Interviewer: The target is a Cupin type-2 domain-containing protein: MDADQPVTLVRSTDRVEGEHTPGMKREQAIAVPGMWAGLVRTDAHTTTGWHHHADYETSIYVVHGSLRMDFGPGGTDTVQAGPGDFLHVPKGAIHREGNPGDEESQIIVVRAGSGPAVVNVDGPA

The starting antibody Fv, numbered sequentially along each chain, is: VH: EVQLVQSGAEVKKPGESLKISCKGSGYSFHDYFIGWVRQMPGKGLEWMGIIWPGDSITRYSPSFQGQVTISADKSITTAYLQWSSLKASDTAMYYCARPKPSGYMYFYYWGQGTLVTVSS VL: DIVMTQTPLSSPVTLGQPASISCRSSQSLRGVDISITVSWLQQRPGQPPRLLIYKTSNRASGVPDRFSGSGAGTDFTLKISRVEAEDVGVYYCMQDTITPFTFGGGTKVEIK

Backbone model:
Amino acid sequence: MDADQPVTLVRSTDRVEGEHTPGMKREQAIAVPGMWAGLVRTDAHTTTGWHHHADYETSIYVVHGSLRMDFGPGGTDTVQAGPGDFLHVPKGAIHREGNPGDEESQIIVVRAGSGPAVVNVDGPA
Amino acid sequence: EVQLVQSGAEVKKPGESLKISCKGSGYSFHDYFIGWVRQMPGKGLEWMGIIWPGDSITRYSPSFQGQVTISADKSITTAYLQWSSLKASDTAMYYCARPKPSGYMYFYYWGQGTLVTVSS
Amino acid sequence: DIVMTQTPLSSPVTLGQPASISCRSSQSLRGVDISITVSWLQQRPGQPPRLLIYKTSNRASGVPDRFSGSGAGTDFTLKISRVEAEDVGVYYCMQDTITPFTFGGGTKVEIK
């Protein structure tokens, strides 16, 4: 293995379109074994379905707007994050996120792990 | 300027229904949640629940889940708290409140309160 | 539910002297890395609550600098450096980080 692997730069204009979801736009920046990172833009008043990320640990940082996260038994635990805040979603944690605000939100997502990136479920137990 | 103006005091009998209101003005109503807080006579504050008017998601305190309904009408910038069948123990002051920045959950702006009296 | 335990229940204070109110949460985390912060509210007799401190240590607009908040983990404190007559009322801490939100039982500050 060559120990001279360079540091790489991904410009904002070089992010690539990720998987499409109605109301959400994923812009991939980094995809290497064991890590994915990108910018996710979410339309106002948009909420995802319930899901988890299998064996991925997920770090979320709010750049702009707000993020509401539902989780926990019965789905009744809720936090709301704003610019500068981080959220950590552990492996296998069932959650649902949304943009409760009236403008597009922007978050940075970093996933560390392997396997399927999204596993949709009917809800938490 | 931001204002939360609540409906007037109510005197009711057990078993009657009631819907009280909290009208928001001076801001984009659907960008901010509205929370409801109860204060029984001589007692402390109790969080009842919140609604995000933008997508109508609600969350209730376990003590109030199934006991009240929180709703909002964006077209008239108004949040509601309602009972289908009042009890004497519902006698209290009820406040609405909202955050200042939309991304935060603390209660910055408060309504003036609505006194509800339930007695036979 | 995160229980907020507030002490003292009553704090009679001589004008111009400090007051200190404590609030302890029953837990600080659910799952990984949700750090609890608290708000402090003031309720003067016959008035709605008023926000004093948010996110543990930030003063709300228009709140005098004699009010300060601090804390970490499960232990939180509101301090009034010099109590004035207008500070009479009941003070509440509130965990507003994760639903369900919960209040402390209140601390009555009064002039002796």

Designer: Every structure and effect on binding here is computed, not measured.

Interviewer: True or false: light-chain L29K weakens binding.

Designer: False, predicted binding strengthens. Neither leucine nor lysine at this CDR-L1 position steadily touches the target, so the contacts don't explain the gain. The substitution enters the working design.

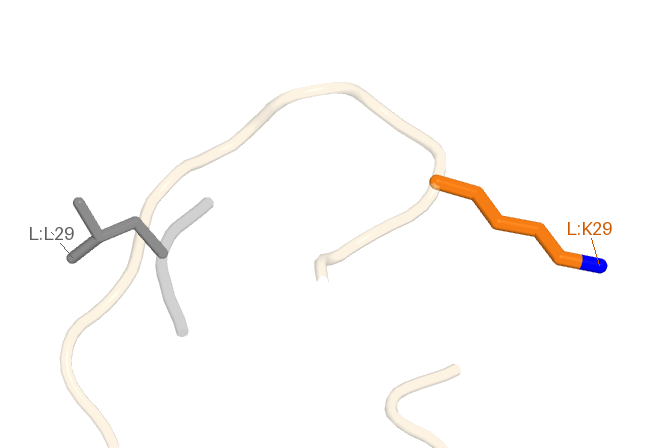
Light-chain L29K, old side chain gray and new orange, with no target residue (otherwise blue) near enough to draw. The close-ups each come from a single predicted structure, whose polar contacts are dashed; the text counts only contacts that most of the models share.

Interviewer: Is heavy-chain D55Y with I57G enhancing, neutral or detrimental?

Designer: Strongly detrimental in the prediction. In CDR-H2, Asp55 forms a salt bridge with target Arg68 and a hydrogen bond with target Thr47, while Ile57 rests against that arginine. The variant cannot be placed reliably. Losing both charge pairing and packing may be why, and both originals stay.

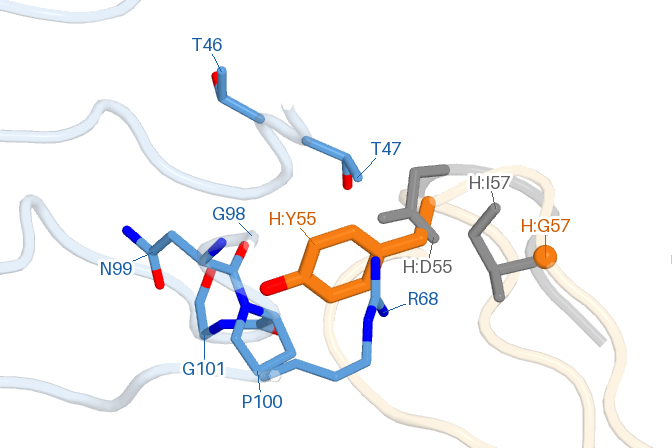
Heavy-chain D55Y and I57G, overlaid on the earlier pose beside target Thr47 and Arg68.

Interviewer: How would you characterise heavy-chain G103D?

Designer: Neutral: modelled binding hardly changes. In CDR-H3, glycine's backbone hydrogen bond to target Gln80 gives way to aspartate packing against target Ser66 and Gly82. Heavy-chain Ser102 picks up a backbone bond to that glutamine, perhaps compensating. Glycine stays.

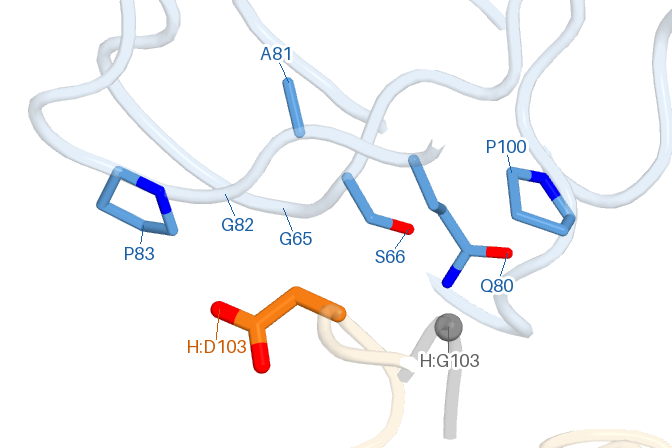
Heavy-chain G103D near target Ser66, Gln80 and Gly82.

Interviewer: True or false: heavy-chain G103K with M105H makes a weaker binder.

Designer: True, as predicted, so neither is kept. Lysine only grazes the target and loses glycine's backbone bond. Methionine lies against target Val79 and Gln80, whereas histidine touches and hydrogen-bonds only the glutamine. Losing nonpolar contact with the valine may matter, but this trial cannot separate the substitutions.

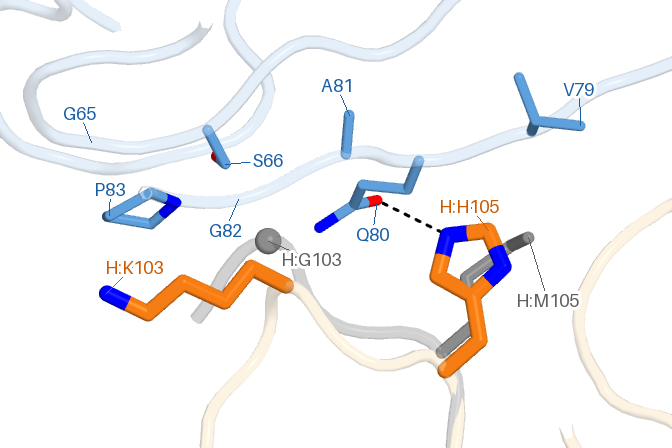
Heavy-chain G103K and M105H near target Ser66, Val79 and Gln80.

Interviewer: How do you classify light-chain R30N?

Designer: Neutral for computed affinity. The CDR-L1 arginine contacts target Pro73 and pairs with target Asp77; asparagine merely brushes both. That salt bridge seems dispensable, though arginine remains in the working design.

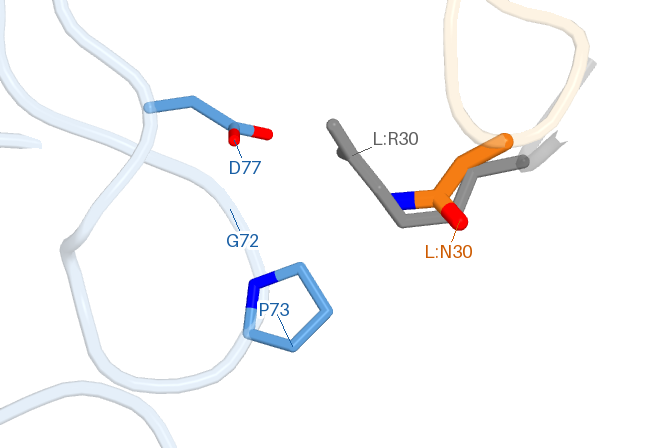
Light-chain R30N near target Pro73 and Asp77.

Interviewer: Characterise heavy-chain R59S with light-chain I98H.

Designer: Very unfavourable: predicted binding suffers badly, and the pair is dropped. Heavy-chain Arg59 bridges to target Asp70 and hydrogen-bonds target Gly75 and Thr78. Light-chain Ile98, in CDR-L3, sits against target Phe71, Asp77 and Val79. No dependable pose emerges afterwards. Serine lacks the charge and reach, and histidine may suit that largely nonpolar patch poorly; either could be responsible.

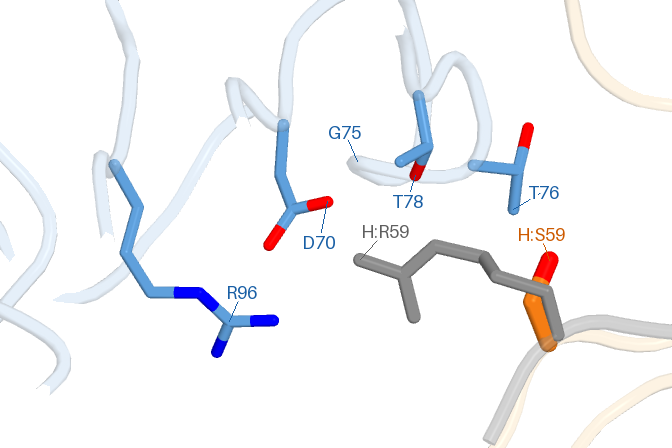
Heavy-chain R59S, overlaid on the earlier pose beside target Asp70, Gly75 and Thr78.

Interviewer: True or false: heavy-chain D31S with R59K weakens binding.

Designer: False, it is predicted to strengthen, and both carry forward. In CDR-H1, Asp31 contacts target His45 but sits near the likewise negative target Asp102. Serine gives up the histidine contact and hydrogen-bonds that aspartate, plausibly relieving repulsion. Heavy-chain Lys59 preserves arginine's salt bridge and hydrogen bonds, and light-chain Val32 gains contact with target Phe71. Neither substitution can take sole credit.

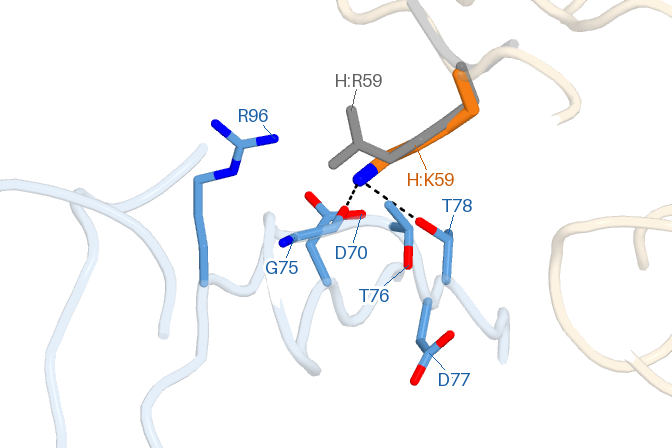
Heavy-chain R59K near target Asp70, Gly75, Thr78 and Arg96.

Interviewer: Is heavy-chain Y104V enhancing, neutral or detrimental?

Designer: Neutral, by prediction. The CDR-H3 tyrosine touches and hydrogen-bonds target Asp85, while the smaller valine just skims target Gln80. The tyrosine's contacts apparently add little, but it stays.

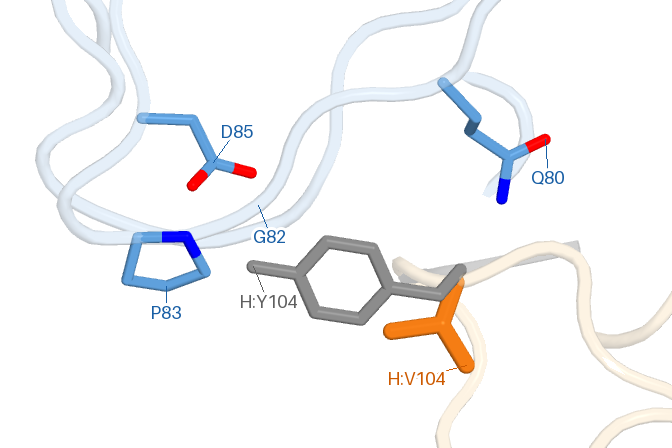
Heavy-chain Y104V near target Gln80 and Asp85.

Interviewer: Characterise heavy-chain S31Y with light-chain T99S.

Designer: Unfavourable: modelled binding falls sharply, so neither is adopted. Heavy-chain Ser31 hydrogen-bonds target Asp102. Light-chain Thr99 bonds to the backbone of target Thr76 and Thr78 and packs against the latter. Tyrosine may crowd its site, and serine lacks threonine's methyl group, but without a trustworthy pose for the variant these remain guesses.

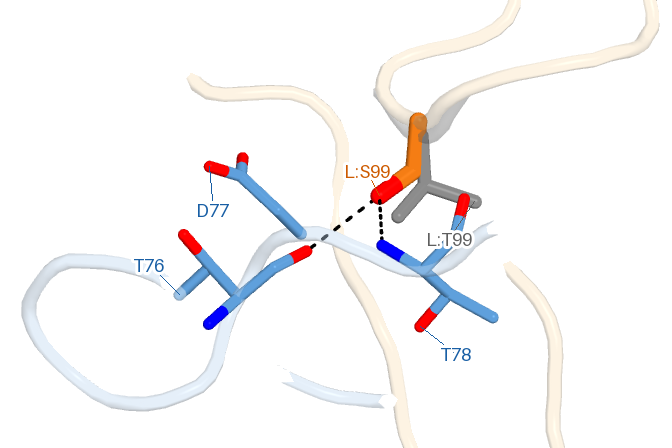
Light-chain T99S near target Thr76, Asp77 and Thr78.

Interviewer: True or false: heavy-chain H30T makes a weaker binder.

Designer: False, it makes a stronger predicted binder and joins the working design. Threonine loses histidine's packing against target His45 but keeps the hydrogen bond to target Asp102. Heavy-chain Ser28 now bonds that aspartate too, and heavy-chain Ile57 reaches target Thr47. A smaller polar residue may let CDR-H1 settle better against this target loop.

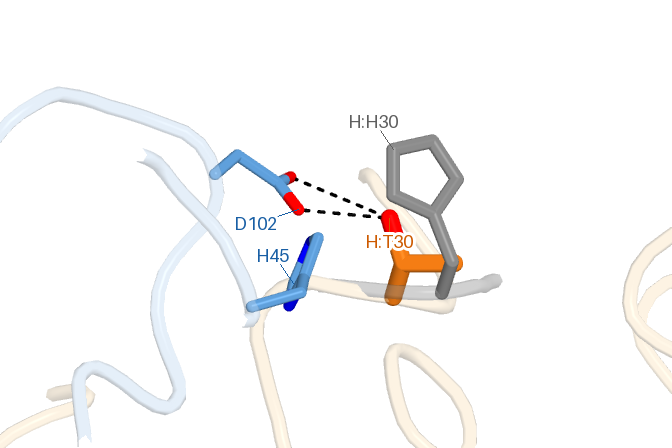
Heavy-chain H30T near target His45 and Asp102.

Interviewer: Classify heavy-chain K59L with Y104S.

Designer: Highly detrimental to computed affinity, and not kept. Leucine touches target Thr78 but loses lysine's hydrogen bonds and its salt bridge to target Asp70. Serine replaces a now marginal tyrosine and makes a backbone bond to target Gln80. Since valine is tolerated there, losing the lysine is the likelier cause, though it isn't isolated.

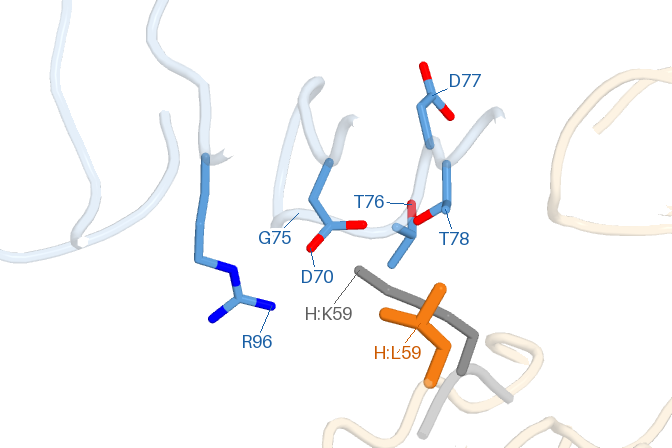
Heavy-chain K59L near target Asp70 and Thr78.

Interviewer: How would you characterise heavy-chain M105W with light-chain R30N?

Designer: Very unfavourable for predicted binding, so both are discarded. Tryptophan retains methionine's contacts, adds target Thr78 and hydrogen-bonds target Gln80, but heavy-chain Trp52 loses its packing against that glutamine. The asparagine makes no lasting contact. Its earlier neutrality points suspicion at tryptophan's bulk.

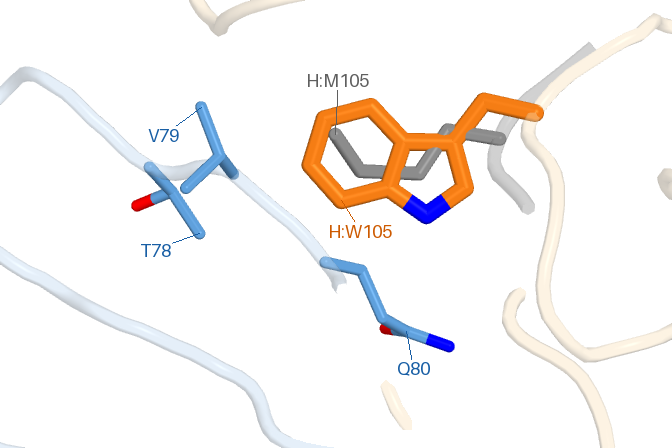
Heavy-chain M105W near target Thr78, Val79 and Gln80.

Interviewer: True or false: heavy-chain M105Q weakens binding.

Designer: True, the modelled binding is far weaker. Glutamine is close to methionine in size, yet holds no steady contact with target Val79 or Gln80. Its polar amide probably cannot replace nonpolar packing on this strand. Methionine stays.

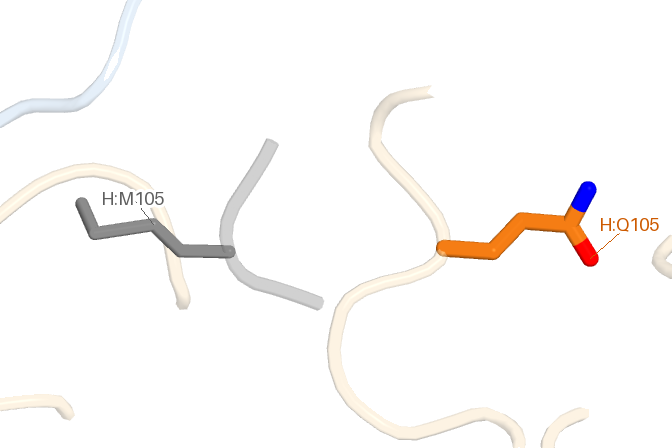
Heavy-chain M105Q, with no target residue close enough to draw.

Interviewer: Is heavy-chain I57P with G103S enhancing, neutral or detrimental?

Designer: Detrimental in the prediction, so the working design stands. Isoleucine packs against target Thr47 and Arg68, while proline scarcely reaches the arginine and may constrain CDR-H2. Serine turns glycine's faint contacts into hydrogen bonds with target Gln80 and Gly82 and packing against target Ala81. The proline's cost may outweigh those additions.

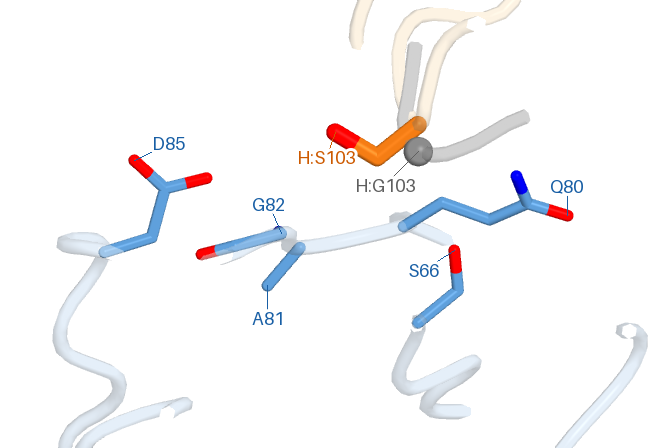
Heavy-chain G103S near target Gln80, Ala81 and Gly82.

Interviewer: Characterise heavy-chain M105W alone.

Designer: Unfavourable: predicted binding suffers greatly even without light-chain R30N, so methionine remains. Tryptophan again adds contact with target Thr78 and a hydrogen bond to target Gln80, while heavy-chain Trp52 loses its own bond to that glutamine. The large ring seems to gain contacts at a neighbour's expense.

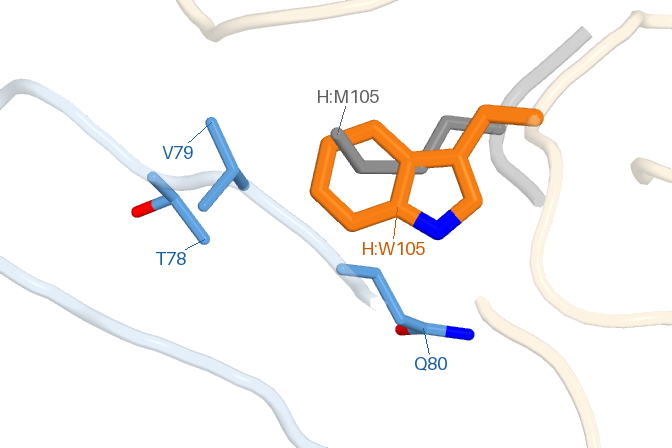
Heavy-chain M105W alone, near target Thr78, Val79 and Gln80.

Interviewer: Which design ranks best overall?

Designer: The one with light-chain L29K and heavy-chain H30T, D31S and R59K, predicted to bind far better than the start: VH: EVQLVQSGAEVKKPGESLKISCKGSGYSFTSYFIGWVRQMPGKGLEWMGIIWPGDSITKYSPSFQGQVTISADKSITTAYLQWSSLKASDTAMYYCARPKPSGYMYFYYWGQGTLVTVSS VL: DIVMTQTPLSSPVTLGQPASISCRSSQSKRGVDISITVSWLQQRPGQPPRLLIYKTSNRASGVPDRFSGSGAGTDFTLKISRVEAEDVGVYYCMQDTITPFTFGGGTKVEIK

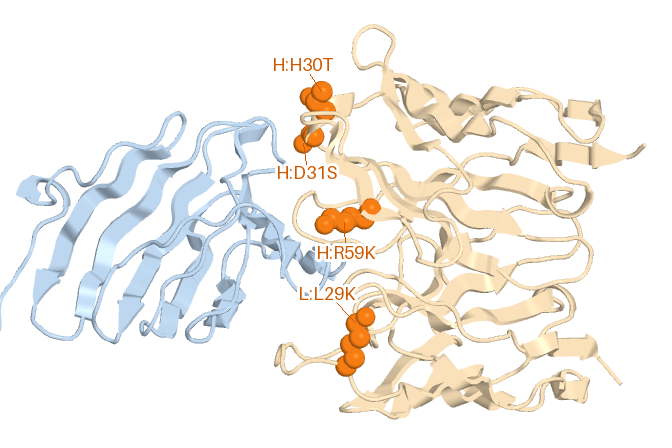
The final complex, target pale blue and binder pale orange, with side chains that differ from the start as orange spheres.

Interviewer: What does this target want from a binder?

Designer: The predictions favour a close fit along the target strand from Asp77 to Gln80, supplied by heavy-chain Trp52 and Met105 and light-chain Ile98 and Thr99. The clearest preference is for flexible, nonpolar methionine at heavy-chain 105, over bulky or polar replacements.

They also favour complementary charges in CDR-H2: heavy-chain Asp55 facing target Arg68, with heavy-chain Ile57 alongside, and lysine or arginine at heavy-chain 59 facing target Asp70. Near target Asp102, small hydroxyl-bearing residues suit heavy-chain 30 and 31. Avoid stripping those CDR-H2 charges or placing an acid or large ring at heavy-chain 31, although that advice rests on paired substitutions. Light-chain 30 and heavy-chain 104 look more forgiving.